Designing a nanobody against the phosphocarrier protein HPr

An isoleucine, with a leucine beside it, formed a hydrophobic patch on a helix of the target, the phosphocarrier protein HPr from Bacillales. Nearby lay an aspartate on a strand and a second helix bearing an arginine and serines.

Target sequence: MKEQSVIVQLESGLHARPASEFVSAAQRFSSKISLQVGDKTVDGKSILGILSLAVAKGTQVVVQADGQDEEEAVRALTSILASAQ

Starting nanobody (VHH): QVQLVESGGGLVQPGGSLRLSCAASGFTFSDNMMGWFRQDPGKEREFVAALDSSGRYAAYADSVKGRFTISRDNAKNTLYLQMNNPKPEDTAVYYCARLKFDPDTPEGLYVDYWGQGTQVTVSS

Predicted structure:
Amino acid sequence: MKEQSVIVQLESGLHARPASEFVSAAQRFSSKISLQVGDKTVDGKSILGILSLAVAKGTQVVVQADGQDEEEAVRALTSILASAQ
Amino acid sequence: QVQLVESGGGLVQPGGSLRLSCAASGFTFSDNMMGWFRQDPGKEREFVAALDSSGRYAAYADSVKGRFTISRDNAKNTLYLQMNNPKPEDTAVYYCARLKFDPDTPEGLYVDYWGQGTQVTVSS
């Protein structure tokens, strides 16, 4: 299992299109993907799970991956969240 | 062919309870996000609740939070809506729906298949 903390830099946070793009990226990895905000952890491959976090720009999140591609998954998904798009 | 068949509607007193069921067939139920919508005559259909394919993550309209619970049994291909403490304004035809994510919609969700609906009437 690998995890990394990141501050979300996406202008719209994880809503609508950025949420869909994150979930689509997460679904490409065989690892179990989790996203944690405070005490709340959701499945990173679930669009309803991601939207329920209501993540805004500036929110600190922890990306967690557990599986054969866990290192690549954490790297790719944190890069998406740290993007200034 | 996709079929969504609602049941369990009827007359209920305010403060009582009612459980709606939706039997699904013609697709892999456990791979699909599902939801409930409702409609008064002459109005547009209104979102009530959505549930992810695993049954772990739900979203609710503000008007039903704390009173209604969406759930599913993937082994039985069945979606449920538990309606506790219903109010007269909950009177509507309730529709089971198969949902898809669409990032180009305001809410990120759209309905690709509707059930036939079941009437719920909350007496005053």

All structures and binding changes here were computed, with each variant judged by its predicted interface, and none was measured. Numbering runs sequentially along each chain rather than by an antibody scheme.

At the start, binder M33 in CDR1 lay against target I47 and L48. In CDR2, D52 hydrogen-bonded to target S46, R56 formed a salt bridge with target D43, and Y57 covered the target surface from V42 to G49. In CDR3, F101 and P103 met target S20, and D104 paired with target R17. Every substitution below was made in the binder, on the current lead.

(1) F101L, in CDR3, was expected to help. The phenylalanine had rested on target S20 and I47, whereas the leucine reached V23 and I47, perhaps fitting better between the two helices. Elsewhere, binder P103 gained contact with target E21, L109 met target I47, and the G108 backbone hydrogen-bonded to target S20. This design became the current lead.

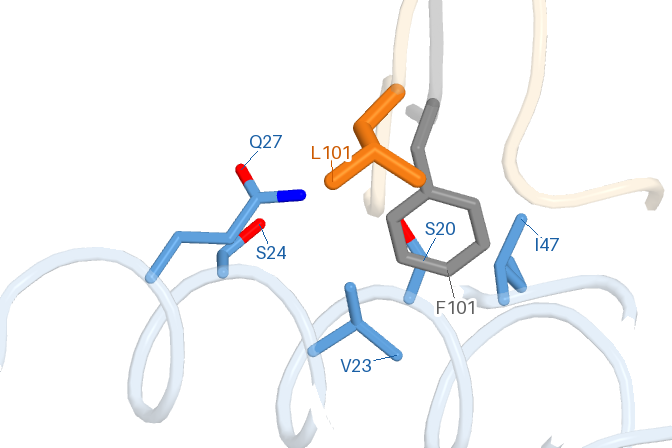
F101L near target S20, V23 and I47, with the old binder overlaid on the new pose, the old side chain gray, the new one orange and target residues blue. In every panel, a dashed line is a polar contact in that particular model; the description keeps to bonds found in a majority of the models.

(2) K100L+P103F+G108N, all in CDR3, was also expected to help. Position 100 had no lasting target contact as either residue. Where proline had met target S20 and E21, F103 extended along R17, S20, E21 and S24, and its backbone hydrogen-bonded to R17. Glycine 108 had offered only a backbone bond to target S20; N108 bonded to S20 and the A16 backbone while lying against A16, I47 and L51. Binder M33 lost target L48 and L109 lost target I47, but L101 gained target S20. Broader coverage plausibly explained the gain, though this design could not apportion credit. All three substitutions were carried forward.

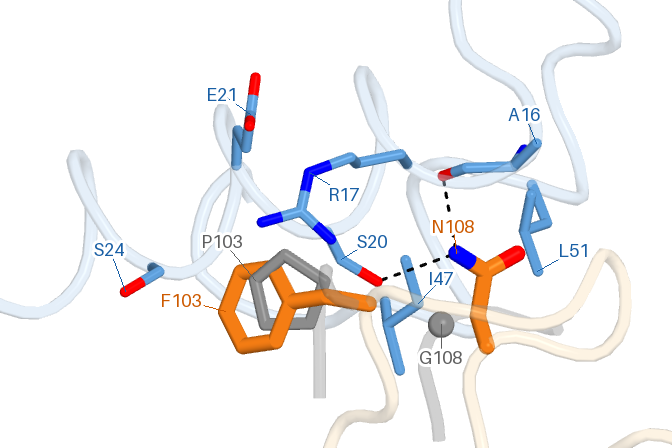
G108N and P103F beside target A16, R17, S20, E21, S24, I47 and L51.

(3) L51F, in CDR2, was expected to hurt badly. Both side chains only grazed target L48, so the contacts did not explain the loss. The larger ring may have disturbed the nanobody's own packing.

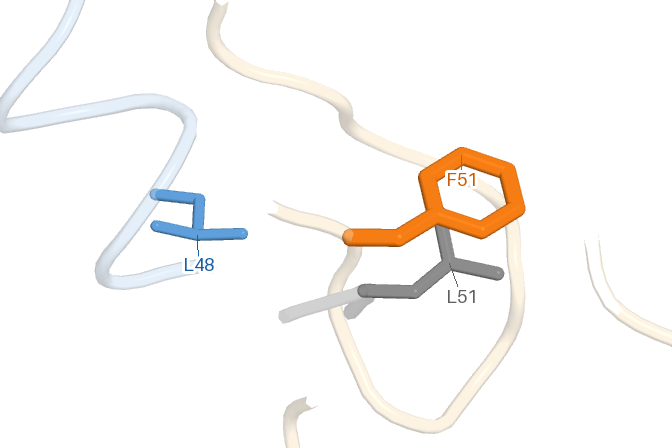
L51F near target L48.

(4) With D102G, in CDR3, the expected effect was to help. Both residues hydrogen-bonded to target S20 through the backbone, which needs no side chain. Binder D104 settled against target R17, while F103 lost its backbone bond to that arginine. Glycine may have let the loop relax, though the contacts offered only a partial explanation. This design became the current lead.

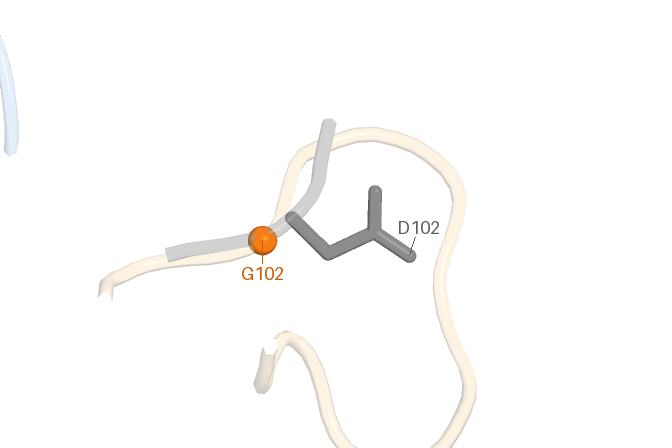
D102G, with no target residue close enough to be drawn.

(5) Reverting with N108G was expected to hurt. Glycine merely brushed target S20 and I47, giving up the asparagine's hydrogen bonds to A16 and S20 and its fit against A16, I47 and L51. Binder F103 regained its backbone bond to target R17, but D104 lay less closely against it. This single change showed that N108 contributed in its own right, probably by combining hydrogen bonding with close packing.

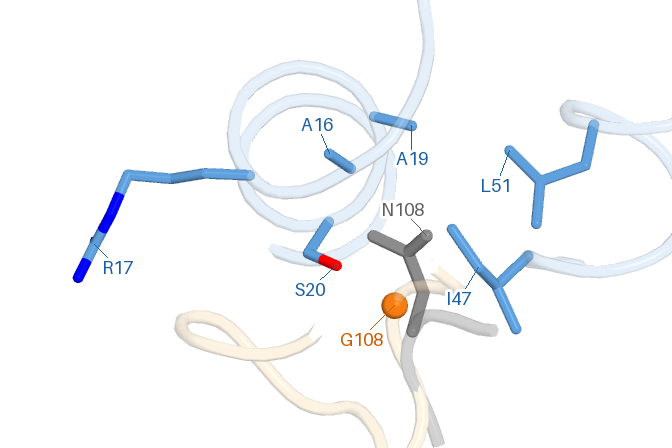
N108G beside target A16, S20, I47 and L51.

(6) L51V+A59L+G102L, spanning CDR2 and CDR3, was expected to hurt severely. Binder position 51 still only skimmed target L48. L59 reached target L51, where alanine had just grazed L48, and binder M33 and D52 gained contact with target L48. However, L102 lost the backbone bond to target S20, and binder L101 came away from target S20, V23 and S24. The CDR3 losses apparently outweighed the additions, though no single substitution could be blamed.

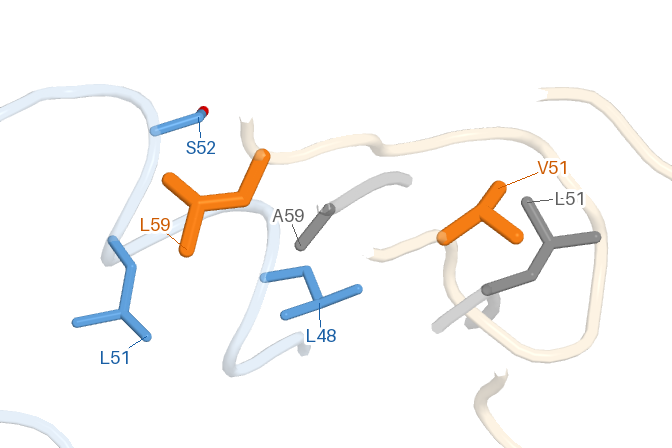
A59L and L51V near target L48, L51 and S52.

(7) Y57G, in CDR2, was expected to hurt greatly. The tyrosine had covered target V42, D43, S46, L48 and G49 and hydrogen-bonded to the D43 backbone; glycine kept only a trace of contact with S46 and L48. The pose shifted, with binder M33 moving from target I47 to L48 and L101 leaving target S20 and V23. New contacts from binder F103 and P106 to target A16 and H15, respectively, did not compensate. The broad ring seemed to hold the whole nanobody in register.

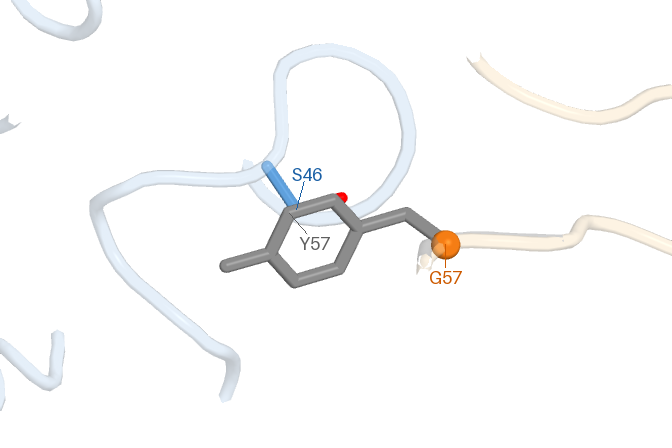
Y57G near target S46, with the old binder overlaid on the new pose.

(8) For A50L+L101F+D104E, the expectation was that it would hurt badly. No reliable pose emerged, so new contacts could not be read. In the current lead, A50 in CDR2 met target L48, L101 sat among target S20, V23, S24 and I47, and D104 paired with target R17. All three replacements were larger, so crowding was a possible cause.

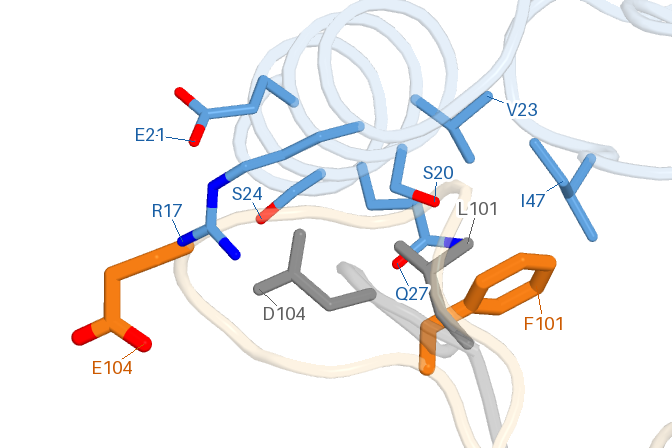
L101F and D104E near target R17, S20, V23 and I47, with the variant overlaid on the earlier design's pose.

(9) L101F alone was expected to hurt, again by a wide margin. The ring retained target S20 and I47 but lost V23 and S24. Binder A50, F103 and D104 lost packing against target L48, E21 and R17, respectively, while M33 picked up L48. As in design 1, leucine was preferred, suggesting that the rigid ring could not seat as well.

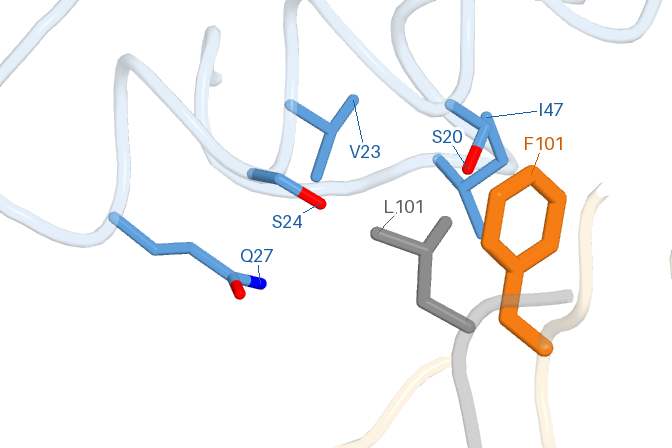
L101F among target S20, V23, S24, Q27 and I47.

(10) D104Q, in CDR3, was expected to hurt. Aspartate had lain against target R17 and formed a salt bridge with it, whereas neutral glutamine made no persistent target contact. Binder F103 also lost R17. The charge pair probably helped secure this end of the loop.

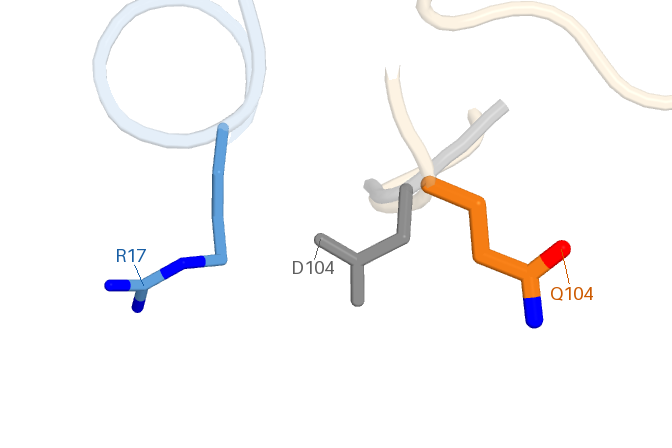
D104Q near target R17.

(11) L101S was expected to hurt substantially. Of the leucine's contacts with target S20, V23, S24 and I47, serine kept only a faint touch on S20. Binder A50, Y57 and F103 lost packing against target L48, D43 and S20, respectively, although M33 gained L48. A small polar side chain presumably left the hydrophobic space unfilled.

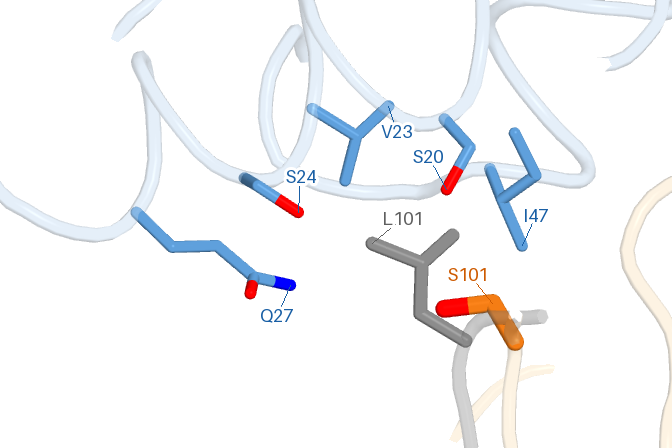
L101S among target S20, V23, S24, Q27 and I47.

(12) Together, L51V+Y57N+L101H were expected to hurt heavily. The variant could not be placed on the target with confidence. Binder L51 had been peripheral, but the other substitutions replaced the ring over target V42 to G49 and the leucine against target V23 and I47 with more polar groups. Either might have been enough, and their effects could not be separated.

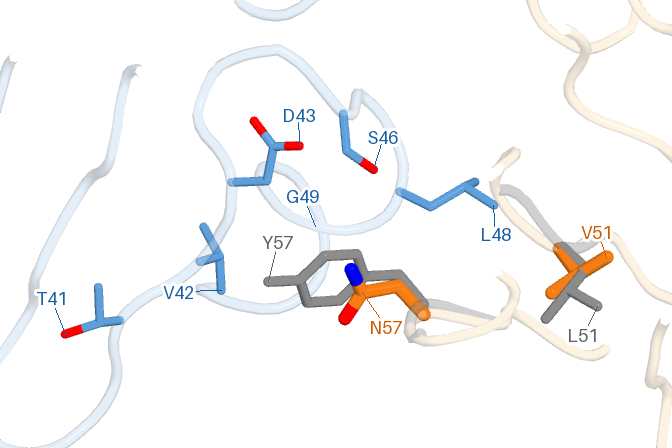
Y57N and L51V near target V42, D43, S46 and L48, with the variant overlaid on the earlier design's pose.

(13) L101I was expected to hurt sharply. Isoleucine kept target I47 but lost S20, V23 and S24. The binder's G102 backbone bond to target S20 disappeared, F103 left target E21, and M33 replaced A50 against target L48. Because isoleucine matches leucine in size and hydrophobicity, shape was the likely problem, as its branch sits nearer the backbone.

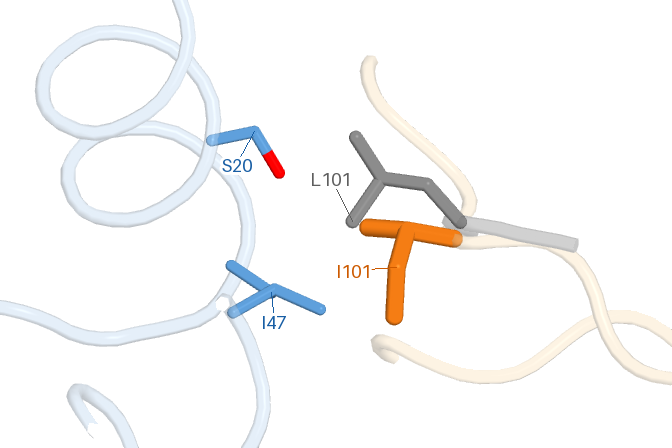
L101I near target S20 and I47, with the old binder overlaid on the new pose.

(14) The change L101E was expected to hurt profoundly, and it yielded no dependable pose. Glutamate would have put a charge where leucine lay against target V23 and I47, probably costing water contacts with no positive partner to repay the loss.

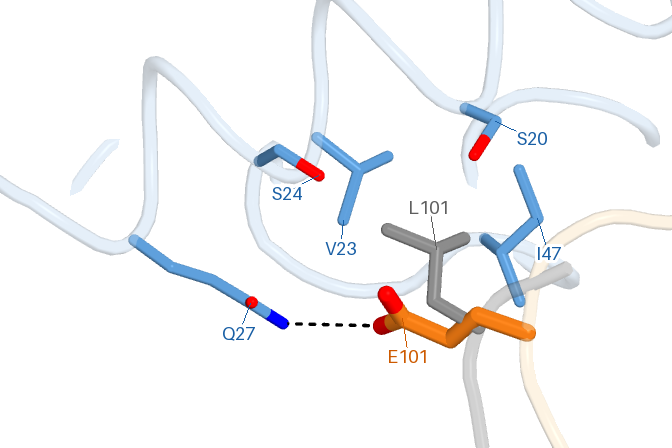
L101E among target S20, V23, S24, Q27 and I47.

(15) Y57Q+G102S+F103G was expected to hurt a great deal. Its placement was too uncertain to give contacts. It removed both the tyrosine over target V42 to G49 and the phenylalanine along target R17 to S24, and altered the residue whose backbone bonded to target S20. Losing aromatic cover on both sides was a plausible cause.

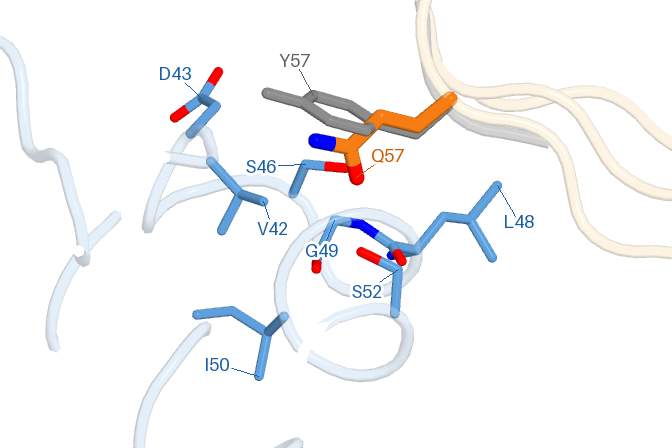
Y57Q near target V42, D43, S46, L48 and G49, with the variant overlaid on the earlier design's pose.

(16) D52Q+Y57I+F103I was expected to hurt severely, with no trustworthy pose. In the current lead, D52 in CDR2 only brushed target S46 and L48, whereas Y57 and F103 made extensive contacts. Isoleucines preserved hydrophobicity but lacked the flat rings and the tyrosine hydroxyl, which may have mattered, although no substitution was isolated.

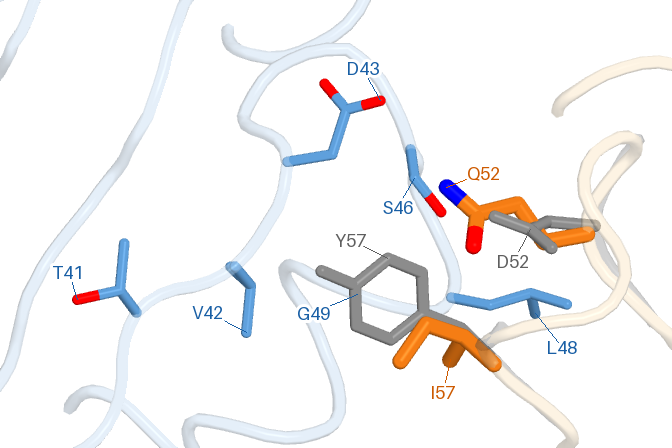
Y57I and D52Q near target V42, D43, S46 and L48, with the variant overlaid on the earlier design's pose.

The best overall was design 4, carrying K100L+F101L+D102G+P103F+G108N, all in CDR3. Its modelled interface was confident, and it was predicted to bind far better than the starting nanobody.

Final sequence: QVQLVESGGGLVQPGGSLRLSCAASGFTFSDNMMGWFRQDPGKEREFVAALDSSGRYAAYADSVKGRFTISRDNAKNTLYLQMNNPKPEDTAVYYCARLLLGFDTPENLYVDYWGQGTQVTVSS

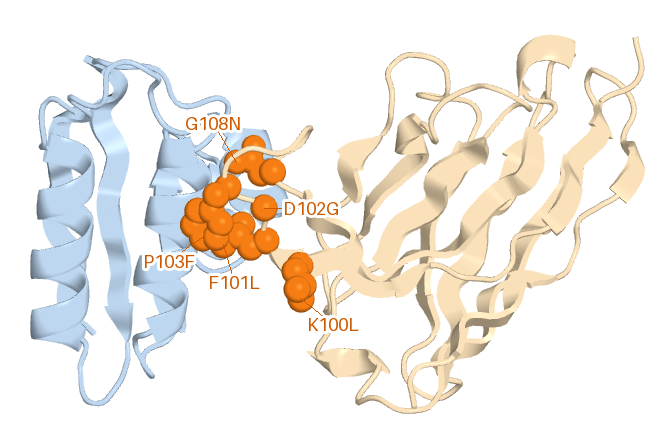
The final complex, with the target pale blue, the binder pale orange and side chains that differ from the start as orange spheres.

Against this target, the predictions favored a binder that covered the I47 and L48 patch and gripped the surfaces on either side. Leucine at binder position 101 best fitted the space by target V23 and I47; aromatic, beta-branched, small polar and acidic replacements all fared much worse. Tyrosine at binder 57 supplied a broad face and a hydrogen bond to the target D43 backbone, with M33 and A50 completing the hydrophobic cover. Along the other helix, the predictions favored glycine at binder 102, aspartate at 104 to pair with target R17, and asparagine at 108 to bond with target A16 and S20. Phenylalanine at binder 103 also fitted well there, though it was never tested alone. They argued against stripping the ring from binder 57, neutralizing 104, trimming 108 to glycine, or putting phenylalanine at 51, even though that position hardly met the target.